An arginine stands midway along the target's helical stretch, with a methionine beside it and a cluster of aromatic side chains on the nearby strands. This was the site addressed by a 70-residue minibinder against a Cutibacterium avidum protein annotated as a Tat pathway signal sequence, possibly represented here by a single domain. Nothing was measured in a laboratory: the structures were computed, and each effect was judged by how a prediction model rated the interface.

Target sequence: MSVRHPAEWVEKPSHSKVFTKMFTDETGWMYIAGDYSDNTDPVLVHNRLEVRMTGNVDGFEAKGWDEITVKGAGEAVKCPFVFNREGKRAYGWWLIASLPAPIGGTSVVSINLLTEDTDFVDKVIPTMELHDQ

Starting binder sequence: RRRYPEFPPGSAAEVIAVAEEYFSARELEDLLDEVLDFDDADEFPRSTPSEADRLKRALYAMLRLLDRRR

Predicted structure:
Amino acid sequence: MSVRHPAEWVEKPSHSKVFTKMFTDETGWMYIAGDYSDNTDPVLVHNRLEVRMTGNVDGFEAKGWDEITVKGAGEAVKCPFVFNREGKRAYGWWLIASLPAPIGGTSVVSINLLTEDTDFVDKVIPTMELHDQ
Amino acid sequence: RRRYPEFPPGSAAEVIAVAEEYFSARELEDLLDEVLDFDDADEFPRSTPSEADRLKRALYAMLRLLDRRR
């Protein structure tokens, strides 16, 4: 899969076993899992991420999901959430997109911002593209 | 009305018993393993220090999701 980030954001090593790529300017973060799950239903993937985050992340609250269009995807969702970061409210989104059957497979882009900048997220979505290999 | 009155209300035992009505043992085990395999590299501060507390919170999230399906 491919996705664009701001030019001033720098790739840094990710310590996540799941989100293996990360880009940041230290005020926003983009994490990428290009082969997150064999599941072809992005809502089921959202539900598993919600459970995982609720168990581990301070102040985490999922805000549901909305269907979106991602190039090369059969189905995709945008999943806003909030959490606490260093005693302050932070804002997140999962962009979850699945290759159509029979290929299958689901990718996740996780975006964390210090402000609720939905315009930034809306600019990222059209740059996201799934590749069947 | 409580489904498992033999367990303390809100206990991990109660939550696990309810979750087992909706997930197979394999599904539940896989999901709980994902919760415990969470790493700090995601720049998220952990809200709970113990594995038991993390599992309990995750199981409550599962119950909320199952209620939404109703």
């Amino acid at each position: 899969m491919s996705v664009r980030h701001p030019a001033e954001w720098v790739e840094k090593p990710s310590h996540s076993k799941v989100f293996t790529k990360m880009f940041t300017d230290e005020t926003g973060w983009m994490y990428i899992a290009g082969d997150y799950s064999d599941n072809t239903d992005p809502v089921l993937v959202h539900n598993r991420l919600e459970v995982r985050m609720t168990g581990n992340v301070d102040g985490f609250e999922a805000k549901g999901w909305d269907e979106i269009t991602v190039k090369g995807a059969g189905e995709a969702v945008k999943c806003p959430f909030v959490f606490n970061r260093e005693g302050k409210r932070a804002y997140g989104w999962w962009l979850i997109a699945s290759l159509p059957a029979p290929i299958g497979g689901t990718s996740v882009v996780s975006i964390n911002l210090l402000t609720e900048d939905t315009d930034f997220v809306d600019k990222v979505i059209p740059t996201m593209e799934l590749h069947d290999q | 009305r409580r489904r498992y009155p033999e367990f303390p209300p809100g206990s991990a035992a109660e939550v696990i018993a309810v979750a087992e009505e909706y997930f197979s043992a394999r599904e539940l085990e896989d999901l709980l393993d994902e919760v415990l395999d969470f790493d700090d590299a995601d720049e998220f501060p952990r809200s709970t220090p113990s594995e038991a507390d993390r599992l309990k919170r995750a199981l409550y999230a599962m119950l909320r999701l199952l209620d939404r399906r109703r």

The binder's second and third helices lay against the target's helical stretch, while the loop between them reached toward the strands. Every substitution was made in the binder, and each round was compared with the working design, the best one up to that point.

The first round made F38I and E43H in that loop. F38 had rested against the target's R52, M53, N56 and V57, while E43 had hydrogen-bonded to the target's Y31 and, through its backbone, to R85. The variant ranked lower and could not be placed reliably on the target. Losing the broad phenyl ring may have mattered, but the effects could not be separated.

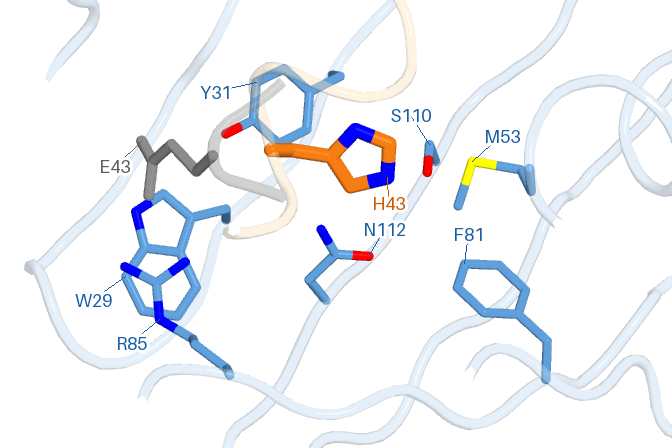
E43H overlaid on the earlier design's pose near target W29, Y31 and R85, with the old side chain gray, the new one orange and target residues blue. These views use one predicted model apiece and draw its polar contacts as dashes; the text counts only contacts that most of the models share.

Next came D42S and T48I, at loop positions without persistent contacts, and R54Y in the third helix, where the arginine had lain against the target's G55 and hydrogen-bonded to N56. Predicted affinity decreased. Again no dependable pose emerged, so the loss of that hydrogen bond was only a possible cause.

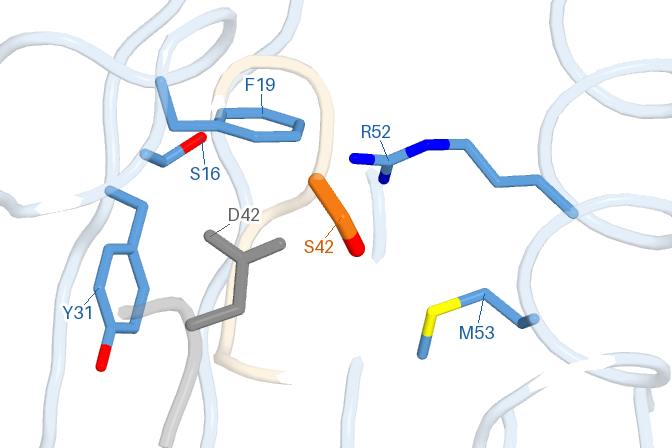
D42S overlaid on the earlier design's pose, with target S16, F19, Y31, R52 and M53.

Round three combined E43V with L65I and L66A in the third helix. E43 had bonded to the target's Y31, L65 had leaned on its N47 and E50, and L66 had no regular partner. The set was predicted to stabilize the complex and became the working design. V43 packed against Y31 and made backbone hydrogen bonds to Y31 and N112, while I65 kept the leucine's partners. A small nonpolar side chain plausibly suited the aromatic surroundings better than a carboxylate, though valine was not tested alone.

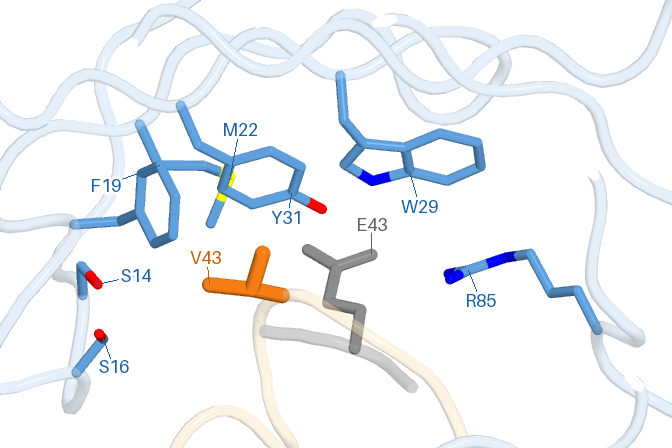
E43V beside target F19, M22, W29, Y31 and R85.

P49A altered a loop residue that did not engage the target, and A58G a third-helix residue that only grazed the target's V51 and G55. The pair ranked higher and was kept. Neither position gained contacts, but the binder's E34 formed a salt bridge with the target's R52, and V43 lost its backbone bond to Y31. Removing a methyl group or a rigid proline may have let the binder settle differently.

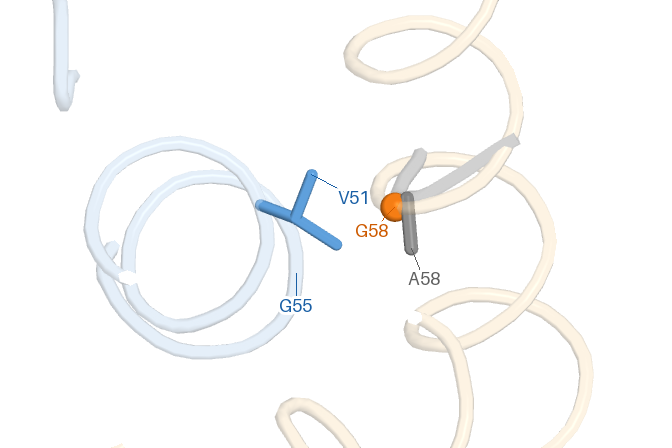
A58G opposite target V51 and G55.

Round five paired L32I, at a second-helix position with no lasting contact, with R68G. Near the end of the third helix, R68 had made a hydrogen bond to the target's N47 and a salt bridge to E50. The variant was expected to be a weaker binder. Neither new residue engaged the target, and the binder's D39 lost touch with the target's S16. Glycine removed a complementary charge and also favors helices poorly, either of which could have contributed.

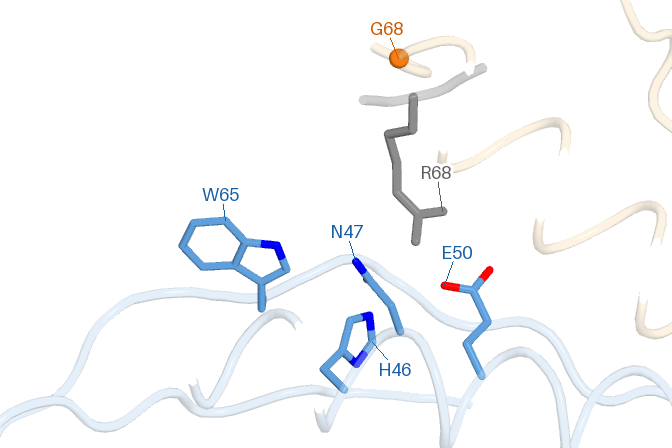
R68G near target H46, N47, E50 and W65.

D39N and R54K followed. The loop's D39 had hydrogen-bonded to the target's S16 and the backbone of K17 and formed a salt bridge with R52, while R54 had bonded to the target's N56. This variant was inferior by the score. N39 merely brushed its neighbors, and K54 kept only the contact with G55. Both substitutions look conservative, yet asparagine lacks the charge for a salt bridge and lysine lacks arginine's broad hydrogen-bonding group.

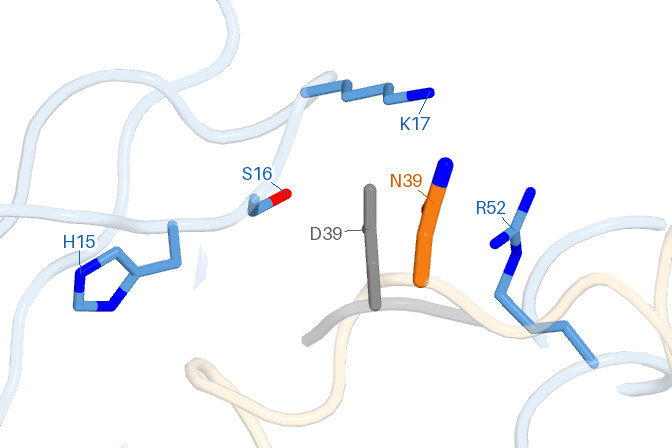
D39N with target H15, S16, K17 and R52.

Round seven made D39T, V43H and I65T. D39 had linked the target's S16, K17 and R52, V43 had nestled among its M22, W29, Y31 and N112, and I65 had covered N47 and E50. Predicted affinity decreased sharply. T39 only skimmed the target's H15, H43 no longer reached W29 or N112, and T65 kept its partners. The missing aspartate bonds were the most visible loss, though not an isolated one.

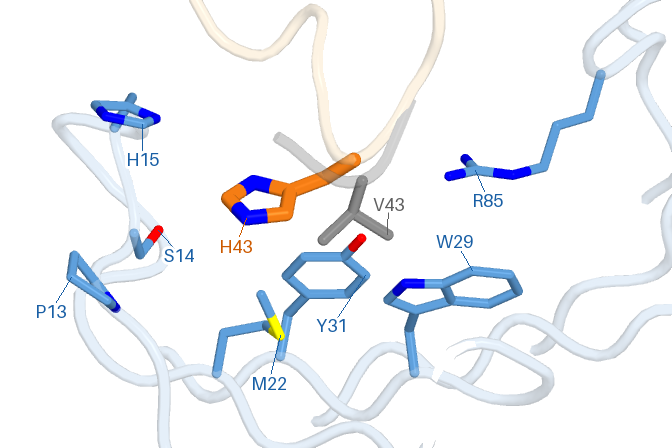
V43H among target H15, M22, W29, Y31 and R85.

D39A and I65L replaced the same polar anchor and the same third-helix contact with the target's N47 and E50. Together they were predicted to destabilize the complex greatly. A39 hardly reached the target's S16, and L65 retained only N47. Since leucine had served in the starting design, suspicion fell mainly on alanine, whose methyl group can make none of the aspartate's side-chain bonds.

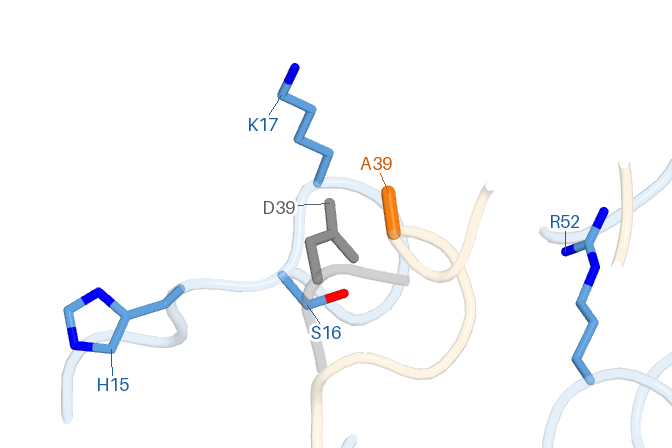
D39A facing target H15, S16, K17 and R52.

In round nine, F44S accompanied I65T. The loop's F44 had sat among the target's Y31, M53, V57, F81, F83 and N112, and I65 against its N47 and E50. The variant ranked far lower. S44 touched only V57 and F83, and T65 only N47. A small polar side chain probably left the largely hydrophobic pocket underfilled.

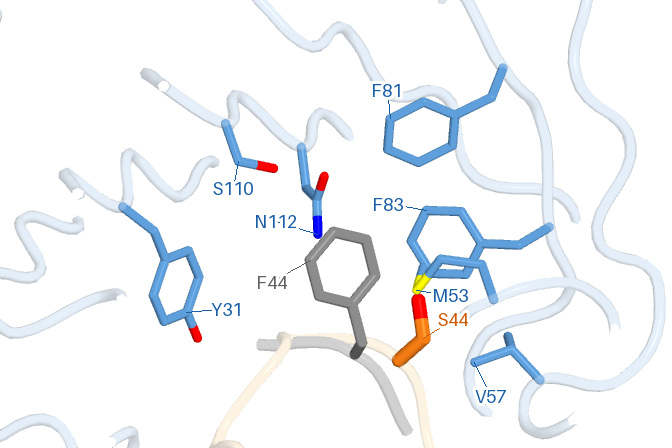
F44S with target Y31, M53, V57, F81, F83 and N112.

F44L changed the same pocket residue, and R68D reversed the charge that had paired with the target's E50. Predicted affinity decreased. L44 kept the target's M53, V57, F81 and F83 and reached F60, but lost Y31 and N112, while D68 made no lasting contact. Leucine seemed a partial stand-in for the ring, and an acid was unlikely to suit the neighborhood of E50.

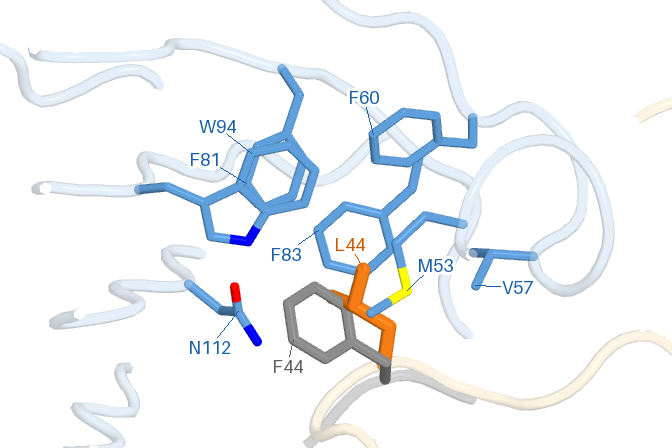
F44L with target M53, V57, F60, F81, F83 and N112.

Round eleven brought V18L in the first helix, T48D in the loop and M62A in the third helix. Only M62 had been in steady contact, against the target's V51. The result was superior by the score and was carried forward. A62 scarcely met V51, the other new residues stayed clear of the target, and the binder's R68 lost its bond to the target's N47. The contacts did not explain the gain.

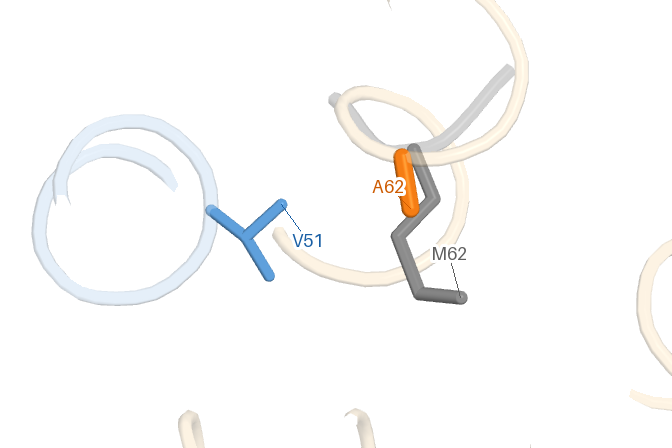
M62A opposite target V51.

D39E, V43F and I65R each enlarged an interface residue. D39 had bonded to the target's S16, K17 and R52, V43 had lain against its M22, Y31 and N112, and I65 against N47 and E50. The variant was expected to be a much weaker binder and had no trustworthy pose. Crowding was a plausible cause, but could not be assigned to any one position.

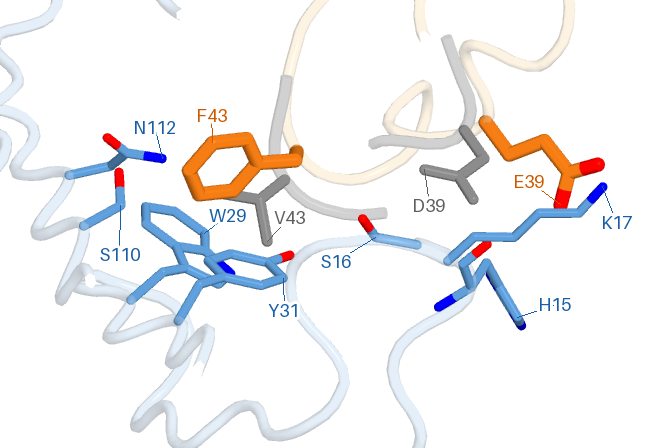
V43F and D39E with target H15, S16, K17, W29, Y31 and N112.

F7K and A41E placed charges at loop positions that had made no regular contact. Predicted affinity increased, and this became the working design. Neither new side chain engaged the target, although the binder's F44 exchanged contact with the target's F83 for S110. Any benefit was presumably indirect, perhaps because charged residues suit exposed loops.

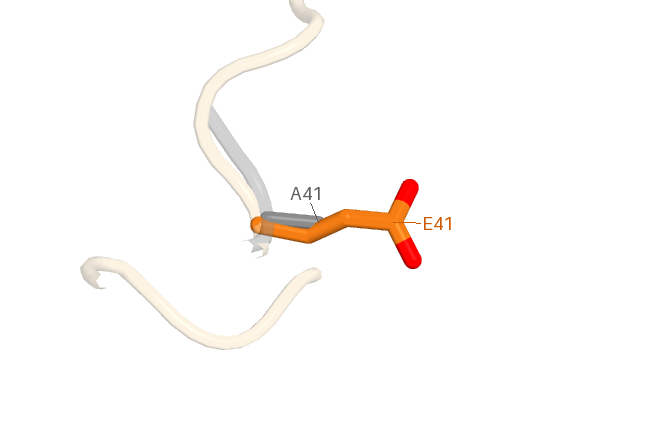
A41E, with no target residue close enough to be drawn.

Round fourteen made the loop substitutions E6D, E41D and V43E. The binder's E6 had been near the like-charged E61 of the target, E41 had been free, and V43 had packed on the target's M22, W29, Y31 and N112. The set was predicted to destabilize the complex. D6 was clear of the target, and D41 grazed its H15 and S16. E43 kept Y31 and hydrogen-bonded to S110 but gave up the other packing, while the binder's D39 lost its bonds to S16 and K17. As in round three, the design with valine was favored, suggesting that nonpolar packing was worth more here than a polar bond.

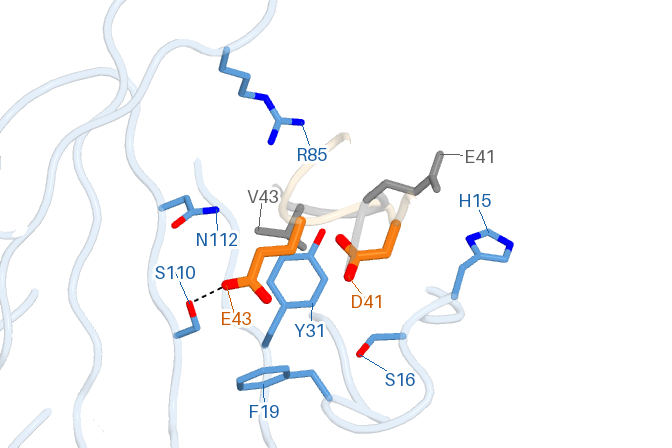
V43E and E41D with target H15, S16, Y31, R85, S110 and N112.

A62V, I65Y and R69E all lay in the third helix. A62 had lightly touched the target's V51, I65 had rested on its N47 and E50, and R69 had just reached L44. The variant ranked much lower. V62 packed on V51 and Y65 hydrogen-bonded to E50, but Y65 left N47 and E69 touched nothing steadily. The added bulk may have disturbed the seating of the helix.

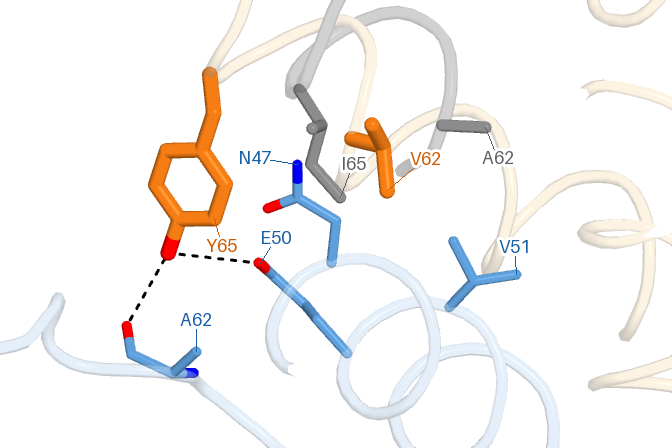
I65Y and A62V with target N47, E50, V51 and A62.

P8M, in an early loop, and D53E, in the third helix, replaced residues without stable target contacts. Predicted affinity was essentially unchanged, and the working design stayed. The new residues were equally uninvolved, and small shifts elsewhere had no evident net effect.

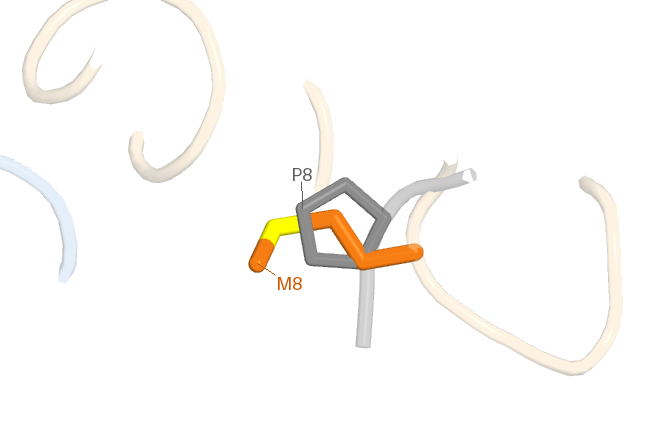
P8M, with no target residue near enough to show.

P8M was then paired with A12L in the first helix, where the alanine had likewise had no target partner. The variant ranked about the same and was not kept. Neither M8 nor L12 engaged the target, which probably explained the tolerance.

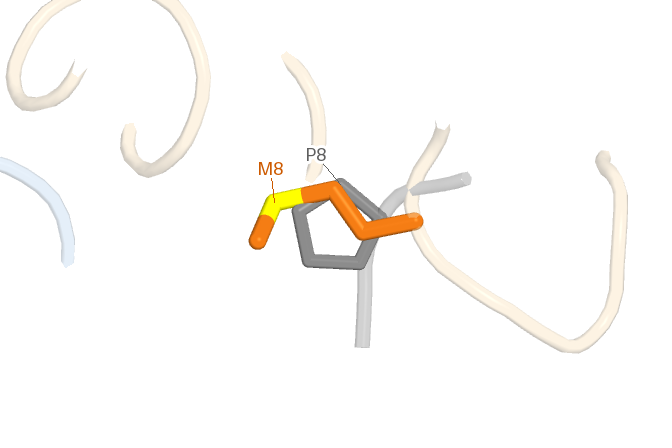
P8M, with no target residue within drawing range.

The best design overall was the one from round thirteen, carrying F7K, V18L, A41E, E43V, T48D, P49A, A58G, M62A, L65I and L66A. It ranked far higher than the start, and its interface was predicted with confidence.

Final binder sequence: RRRYPEKPPGSAAEVIALAEEYFSARELEDLLDEVLDFDDEDVFPRSDASEADRLKRGLYAALRIADRRR

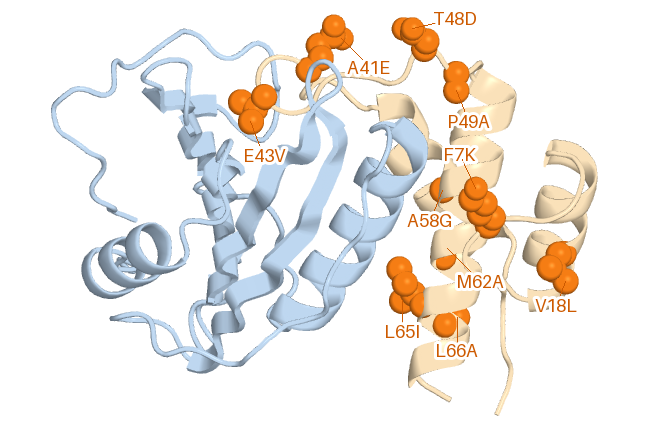
The final complex, with the target pale blue, the binder pale orange and the side chains that differ from the start as orange spheres.

The predictions favored a binder whose central loop carried both polar and hydrophobic recognition. Aspartate at 39 tied together the target's S16, K17 and R52, with the binder's E34 and D40 also pairing with R52. A compact nonpolar residue at 43 fitted against the target's M22, W29 and Y31, and phenylalanines at 38 and 44 covered its M53 and V57. On the third helix, the favored pattern was arginine at 54 for the target's N56, small residues at 58 and 62 opposite V51, isoleucine at 65 against N47 and E50, and arginine at 68 for E50.

The predictions disfavored variants that replaced D39, shrank F44, put charged or bulky residues at 43, enlarged residue 65 or gave up either of those arginines. Because substitutions always came in groups, these preferences were inferences from recurring patterns, and none was established for a single residue alone.